Biochemist: Which surface of the target does this antibody Fv cover?

Structural biologist: The target is a DUF3203 family protein from Pseudomonas, possibly just one domain of it. The Fv covers a short helix bearing tryptophan and histidine, plus charged residues nearby. Every structure and binding verdict here comes from calculation, not experiment.

Biochemist: These are the sequences, numbered sequentially along each chain rather than by an antibody scheme.

Target: MITLTDINRRQHFLAPNAIARVQEAGTSSQWHGVCAIVHTFDGQMLEVRERAADIARQVGMHREE

Starting design: VH: EVQLLESGGGLVQPGGSLRLSCAASGITFDDDDFLYWVRQAPGKGLEWIGSIEDGDGDKTYYADSAKGRFTISRDNSKNTLYLQMNSLRAEDTAVYYCARLTIRGGLPDNLWGQGTLVTVSS VL: DIQMTQSPSSLSASVGDRVTITCQASESISSDNLAWYQQKPGKAPKLLIYRASTLQSGVPSRFSGSGSGTDFTLTISSLQPEDFATYYCQQSTSRDNPRYTFGGGTKVEIK

Modelled complex:
């Protein structure tokens, strides 16, 4: 499971294979602490505090190992 | 060389209007750039005036001191940020800075102009 | 609106001194929303620290930031000649209705 934290500091636990796309948030959003937007295969969109590159790395590690 | 250059400052009477420009060179503004104005009265601290930020299109925000009197706009084809100031008051006397923030890969790049002086006096 | 109170308003220090500057918010703020700027006379401000404790690229490691809630601190571990300047904290509110407030500034002068 990958743990992600939304803007309200609530935790979300996602299976790596449920993540379809990780999008870097825009500059103003990142300045306010929203660093990425996670899109799931079931069509959900989650704004999170973790950086997009860090999330992508975690997804890649789970798929390889 | 990468820089921002403000222009359009000067002496204006109370109640007057003035338009400031901020031209970028060595870089091109893109839609994700967070562009803003900060002013500094002589001998005083910094005050945010307003911004054009990313999000749902061209979102603009203003400090209470500017709301209703100042308008921020940008023209990416001219690589320029503008501040239209109306109904000017003596307390608007300050050096006005334009600034750009871009965050890519979690790393900020923050660029400021040299400032332009606006004096509001009879 | 959130007021930011900086302390002290000015200080005198020698090269090599440890300098501590504080910033107090009128209500609790997220550490993500706290930044520090340096301004030298006649120059525009320069971003030093964002998210309360993360150094901007190119900023020397003698600068550090800490704090949470209402109390934030900028520390210069060993003051250098180029560090004599005025320092400002800045907060931002929520993304949905951002309001940006600077502290009143702290002037660091040569003793």
């Amino acid at each position: 499971m990958i743990t992600l934290t939304d803007i309200n500091r609530r935790q979300h636990f996602l299976a790596p294979n449920a993540i379809a796309r990780v999008q870097e948030a825009g500059t103003s959003s990142q300045w306010h602490g929203v660093c990425a937007i996670v899109h799931t295969f079931d069509g959900q969109m989650l704004e999170v505090r973790e950086r997009a590159a860090d999330i992508a790395r975690q997804v890649g590690m789970h798929r390889e190992e | 060389e990468v820089q921002l250059l403000e222009s359009g400052g000067g002496l204006v009477q109370p109640g007057g209007s003035l338009r400031l420009s901020c031209a970028a060179s060595g870089i091109t503004f893109d839609d994700d750039d967070f562009l803003y104005w900060v002013r500094q009265a002589p001998g005083k601290g910094l005050e945010w005036i307003g911004s054009i930020e990313d999000g749902d299109g061209d979102k603009t925000y203003y400090a209470d001191s500017a709301k209703g009197r100042f308008t921020i706009s940008r023209d990416n084809s001219k690589n320029t940020l503008y501040l239209q100031m109306n109904s000017l008051r003596a307390e608007d006397t300050a050096v006005y800075y334009c600034a750009r923030l871009t965050i890519r890969g979690g790393l900020p790049d923050n660029l400021w102009g040299q400032g332009t002086l606006v004096t509001v006096s009879s | 609106d959130i007021q930011m109170t900086q302390s002290p308003s000015s200080l005198s220090a020698s090269v090599g001194d440890r300098v501590t500057i504080t910033c107090q918010a009128s209500e609790s703020i997220s550490s993500d929303n706290l930044a520090w700027y340096q301004q030298k006379p006649g120059k525009a401000p320069k971003l030093l620290i964002y998210r309360a404790s993360t150094l901007q690229s190119g900023v020397p490691s003698r600068f550090s930031g800490s704090g949470s809630g209402t109390d934030f601190t900028l520390t210069i571990s060993s003051l250098q000649p180029e560090d004599f300047a005025t320092y400002y904290c800045q907060q931002s509110t929520s993304r949905d209705n951002p309001r940006y407030t600077f502290g009143g500034g702290t002037k660091v002068e040569i003793k």

What does valine in place of light-chain Ser30 do?

Structural biologist: The serine hydrogen-bonds to target Arg9. The variant outperforms in silico and becomes the baseline. Valine only grazes target Ile7, but light-chain Asn33 and Tyr100 gain packing on target His32 and Trp31 respectively, so the benefit may be indirect.

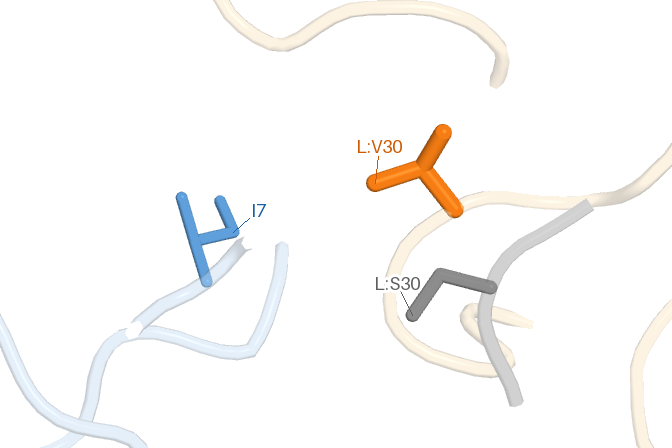
Valine in place of light-chain Ser30 near target Ile7, with the old side chain gray, the new orange and target residues blue. In every panel, a dashed line is a polar contact in that particular model; the text counts only contacts that most of the models share.

Biochemist: What about leucine in place of light-chain Ala35, with threonine in place of light-chain Pro98?

Structural biologist: Alanine packs against target Trp31, proline against target His32. The calculation strongly disfavors the pair. Leucine still meets Trp31, but light-chain Tyr50 no longer does, and threonine makes no lasting contact. Either crowding or the missing proline could be responsible.

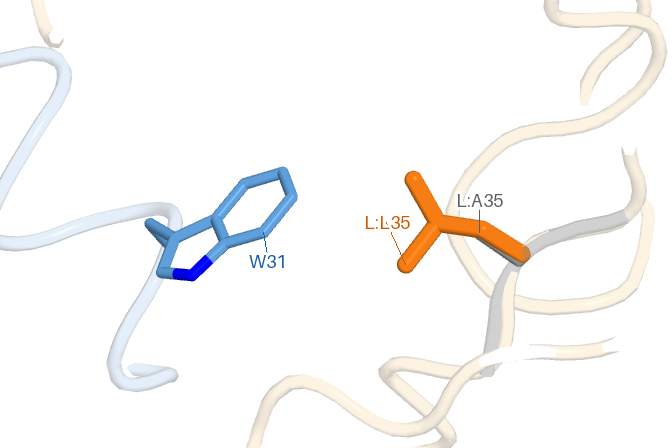
Leucine in place of light-chain Ala35, beside target Trp31.

Biochemist: And threonine in place of heavy-chain Asp32, with aspartate in place of heavy-chain Leu101?

Structural biologist: Asp32 hydrogen-bonds to target Thr27, while Leu101 rests on Thr27 and Trp31. By the model, this variant is far less likely to bind. No reliable binding arrangement emerges. Burying a charge beside tryptophan could be costly, but the two effects are inseparable.

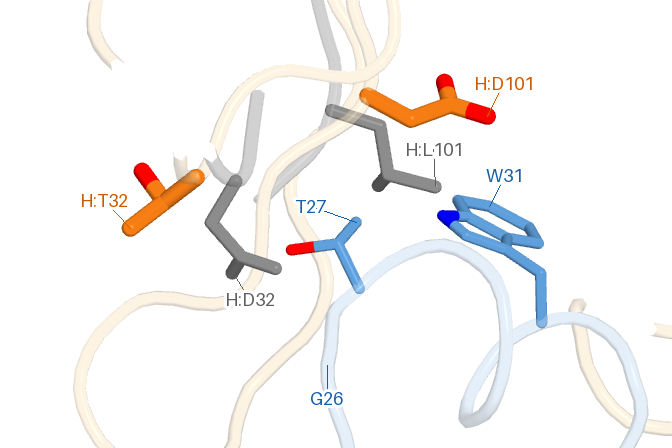
Threonine in place of heavy-chain Asp32 and aspartate in place of heavy-chain Leu101, with target Gly26, Thr27 and Trp31.

Biochemist: Histidine in place of heavy-chain Phe34, plus methionine in place of light-chain Arg51?

Structural biologist: Phenylalanine covers target Thr27, Ser28 and Trp31. Arginine touches target Gly33 and bonds to the backbone of target Arg49, despite their like charges. The combination underperforms in silico. Histidine bonds to Ser28 but loses Trp31, and methionine keeps only Gly33. Either loss may outweigh the relief from repulsion.

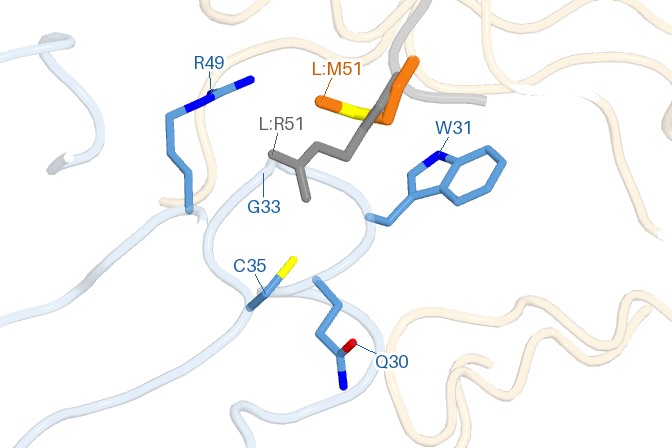
Methionine in place of light-chain Arg51, with target Trp31, Gly33 and Arg49.

Biochemist: Tyrosine in place of light-chain Ser31?

Structural biologist: Serine hydrogen-bonds to target Arg49 and the backbone of target Ile7. The prediction is essentially unchanged, so serine stays. Tyrosine adds packing on target Ile7, His32 and Arg49 but gives up the side-chain bond to Arg49, apparently an even trade.

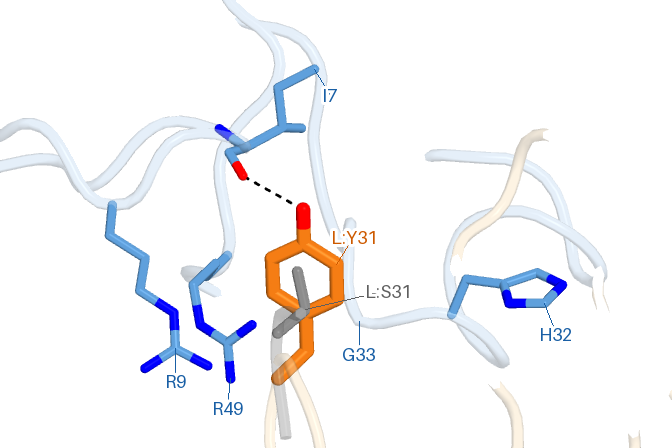
Tyrosine in place of light-chain Ser31, among target Ile7, His32 and Arg49.

Biochemist: Glutamine in place of heavy-chain Gly105?

Structural biologist: Glycine offers just a backbone hydrogen bond to target Glu24. The calculation favors the mutation, and it joins the baseline. Glutamine's side chain bonds to Glu24 and the backbone of target Ala53, while its own backbone also engages target Arg51. A long, neutral amide seems well suited to this polar patch.

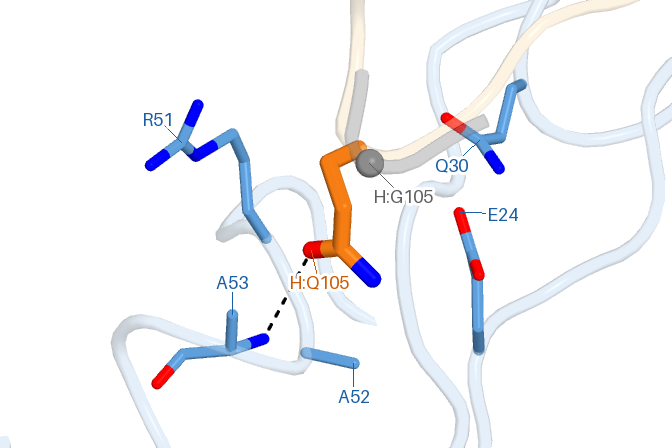
Glutamine in place of heavy-chain Gly105, with target Glu24, Arg51 and Ala53.

Biochemist: Glutamate in place of light-chain Asp32?

Structural biologist: Aspartate forms a salt bridge with target Arg9. The model rates the variant less likely to bind. Glutamate bridges to both Arg9 and target Arg49, yet other binder contacts with target Ile7 and Trp31 disappear. The extra length may unsettle its neighbors.

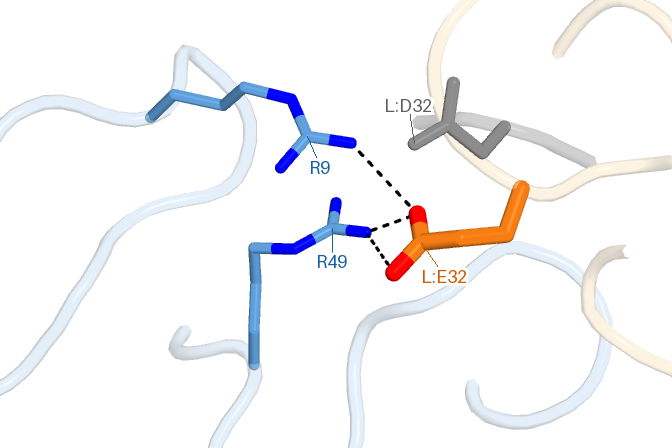
Glutamate in place of light-chain Asp32, with target Arg9 and Arg49.

Biochemist: Histidine in place of light-chain Thr93, with valine in place of light-chain Ser94?

Structural biologist: Threonine has no persistent contact, and serine just brushes target His32. The pair outperforms in silico, so both enter the baseline. The new residues only skim His32, but light-chain Ser92 and Asn33 gain bonds to the backbone of target Trp31 and His32 respectively. The loop may sit better, though neither mutation can be credited alone.

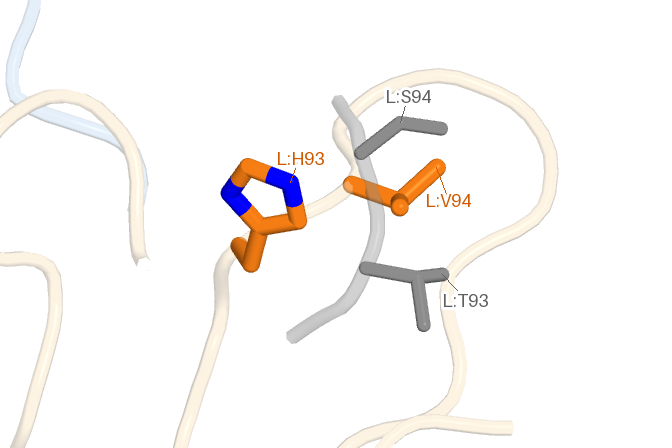
Histidine in place of light-chain Thr93 and valine in place of light-chain Ser94, with no target residue near enough to draw.

Biochemist: What if glycine returns in place of heavy-chain Gln105?

Structural biologist: Glutamine now bonds to target Glu24, Arg51, Ala52 and Ala53. The reversal is disfavored by the calculation. Only the backbone bond to Glu24 survives, supporting the idea that the side chain itself contributes.

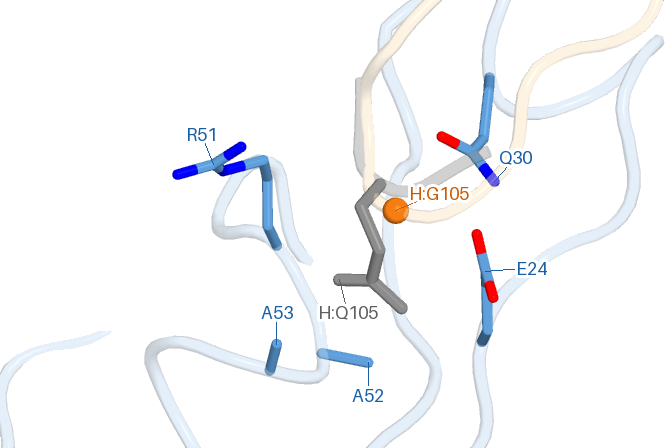
Glycine in place of heavy-chain Gln105, with target Glu24, Arg51, Ala52 and Ala53.

Biochemist: Glutamate in place of heavy-chain Leu107, and serine in place of light-chain Arg99?

Structural biologist: Neither original residue touches the target consistently. The variant performs about equally in silico, and the baseline stands. Glutamate hardly reaches target Arg51 and serine stays clear, suggesting both positions are peripheral.

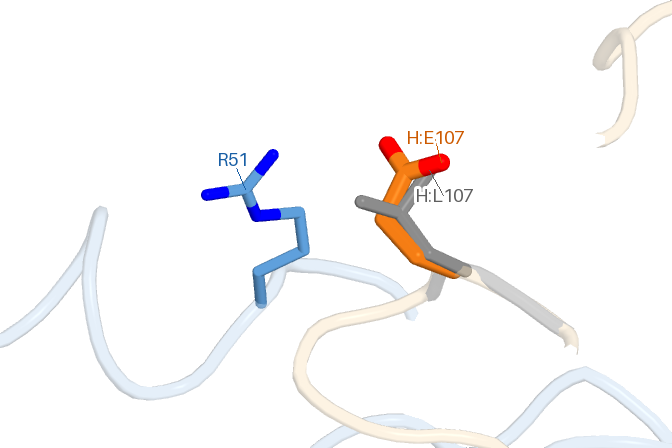
Glutamate in place of heavy-chain Leu107, near target Arg51.

Biochemist: Glycine in place of light-chain Pro98, with methionine in place of light-chain Tyr100?

Structural biologist: Proline lightly touches target His32. Tyrosine hydrogen-bonds to that histidine and packs against both it and target Trp31. This variant underperforms badly in silico. Methionine holds neither residue, glycine only brushes His32, and the binder shifts. Losing the ring or loosening the loop could explain it.

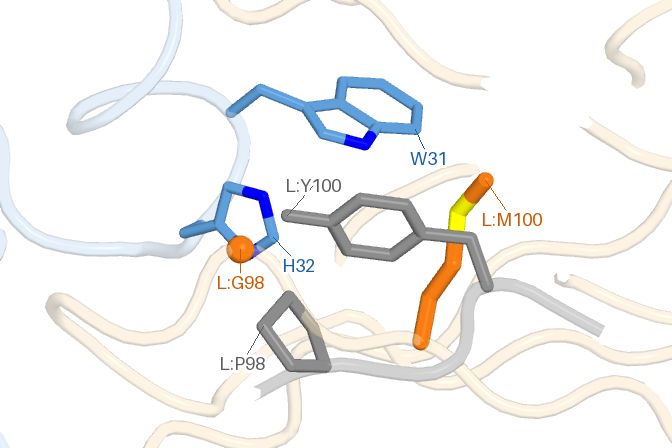
Glycine in place of light-chain Pro98 and methionine in place of light-chain Tyr100, with target Trp31 and His32.

Biochemist: Aspartate in place of heavy-chain Arg104?

Structural biologist: Arginine makes only glancing contact with target Glu24 and Gln30. The calculation heavily disfavors the mutation. Aspartate puts a negative charge near Glu24, so repulsion is the likely cause.

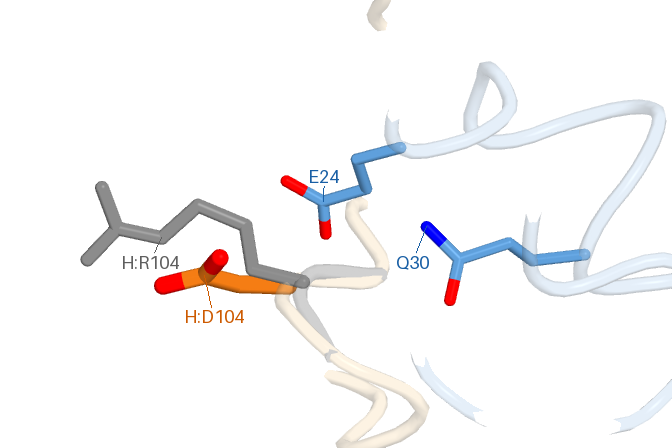
Aspartate in place of heavy-chain Arg104, with target Glu24 and Gln30.

Biochemist: Glycine in place of heavy-chain Phe34?

Structural biologist: That ring lies across target Thr27, Ser28 and Trp31. Without it, binding is much less likely, by the model. Glycine scarcely reaches Ser28, and neighboring heavy-chain Asp32 loses its side-chain bonds to Thr27. The ring probably both covers the helix and positions its own loop.

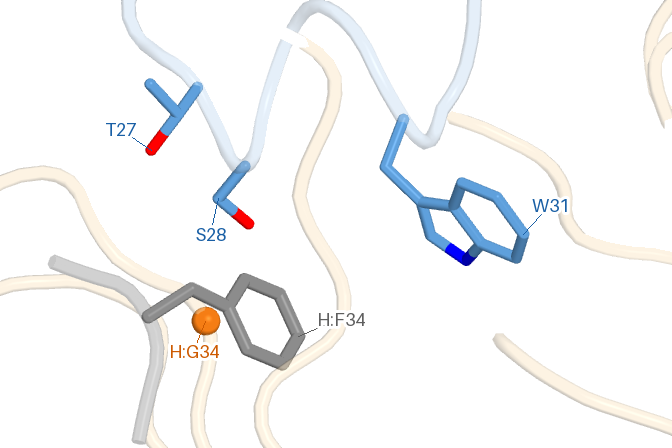
Glycine in place of heavy-chain Phe34, with target Thr27, Ser28 and Trp31.

Biochemist: Phenylalanine in place of light-chain Tyr100?

Structural biologist: Tyrosine packs on target Trp31 and His32, hydrogen-bonding to the latter. The variant falls far below the baseline in silico. Phenylalanine keeps Trp31 but loses His32 entirely. Since only the hydroxyl is removed, that group appears to secure the histidine.

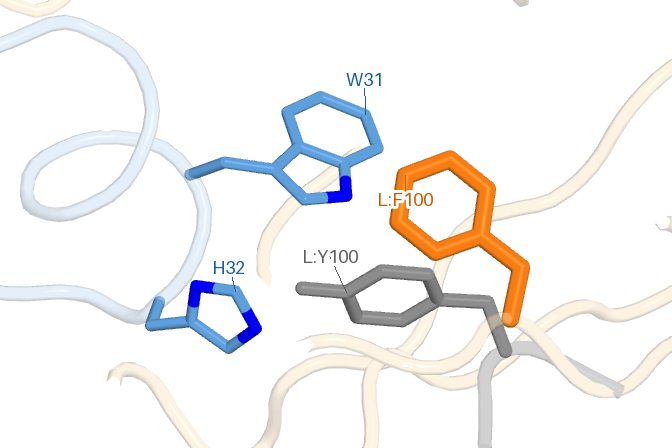
Phenylalanine in place of light-chain Tyr100, beside target Trp31 and His32.

Biochemist: Tryptophan in place of heavy-chain Ile103?

Structural biologist: Isoleucine nestles against target Thr27, Gln30 and Trp31, with backbone bonds to the first two. The calculation disfavors this by a wide margin. Tryptophan keeps those contacts, but light-chain Tyr50 loses Trp31 and light-chain Ser31 loses bonds to target Ile7 and Arg49. Its bulk may displace the light chain.

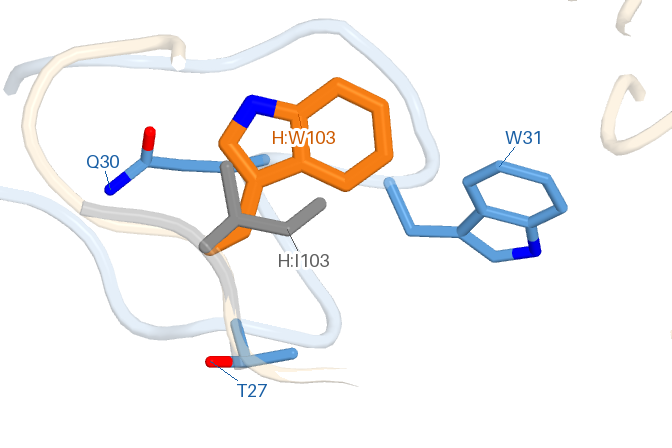
Tryptophan in place of heavy-chain Ile103, with target Thr27, Gln30 and Trp31.

Biochemist: Leucine in place of heavy-chain Asp32?

Structural biologist: Aspartate touches target Gly26 and bonds to both the side chain and backbone of target Thr27. The variant is less likely to bind, by the model. Leucine manages only a bond from its own backbone to Thr27. The start of a helix often welcomes a carboxylate, which may explain the preference.

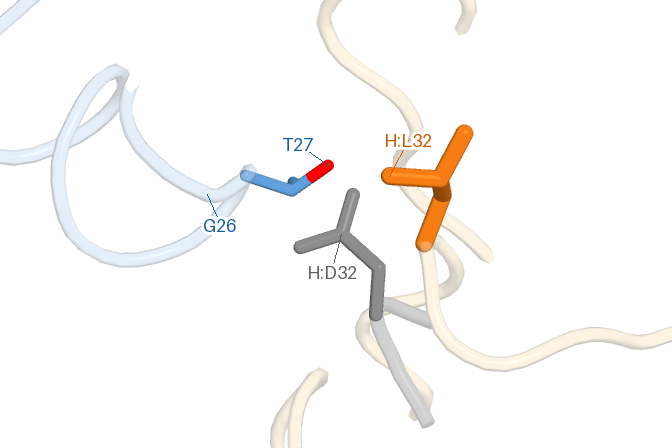
Leucine in place of heavy-chain Asp32, with target Gly26 and Thr27.

Biochemist: Aspartate in place of light-chain Ser31, with leucine in place of light-chain Tyr100?

Structural biologist: Serine bonds to target Ile7 and Arg49, while tyrosine holds target Trp31 and His32. The pair underperforms severely in silico. Aspartate gains a salt bridge to Arg49, but leucine hardly reaches either ring and the binder shifts. Given the phenylalanine result, losing tyrosine is the likelier cause, though aspartate may contribute.

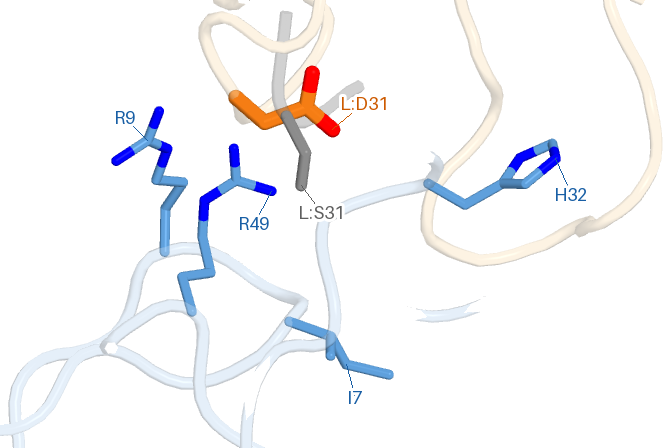
Aspartate in place of light-chain Ser31, with target Ile7, Arg9, His32 and Arg49.

Biochemist: Which design comes out best overall?

Structural biologist: The one carrying heavy-chain Gln105 and light-chain Val30, His93 and Val94. It far outperforms the starting design in silico, with a confidently predicted interface.

Final design: VH: EVQLLESGGGLVQPGGSLRLSCAASGITFDDDDFLYWVRQAPGKGLEWIGSIEDGDGDKTYYADSAKGRFTISRDNSKNTLYLQMNSLRAEDTAVYYCARLTIRQGLPDNLWGQGTLVTVSS VL: DIQMTQSPSSLSASVGDRVTITCQASESIVSDNLAWYQQKPGKAPKLLIYRASTLQSGVPSRFSGSGSGTDFTLTISSLQPEDFATYYCQQSHVRDNPRYTFGGGTKVEIK

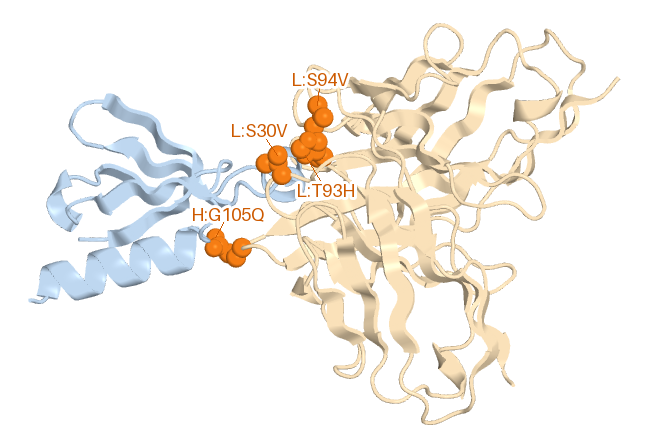
The final complex, with the target pale blue, the binder pale orange and the changed side chains as orange spheres.

Biochemist: So what does this target want from a binder?

Structural biologist: The predictions favor a close fit around its helix from Thr27 to His32. On the heavy chain, that means a carboxylate at position 32 for target Thr27, with aromatic Phe34 and aliphatic Leu101 and Ile103 against Thr27 and Trp31. Light-chain Tyr100 needs its hydroxyl for target His32.

Around that core, they favor heavy-chain Gln105's amide beside target Glu24 and the short light-chain Asp32 facing target Arg9. Light-chain Val30 and the His93–Val94 pair seem to help indirectly.

They argue against negative charge at heavy-chain position 104, extra bulk at 103, removing the ring at 34, and adding salt bridges at the expense of packing on target Trp31 and His32.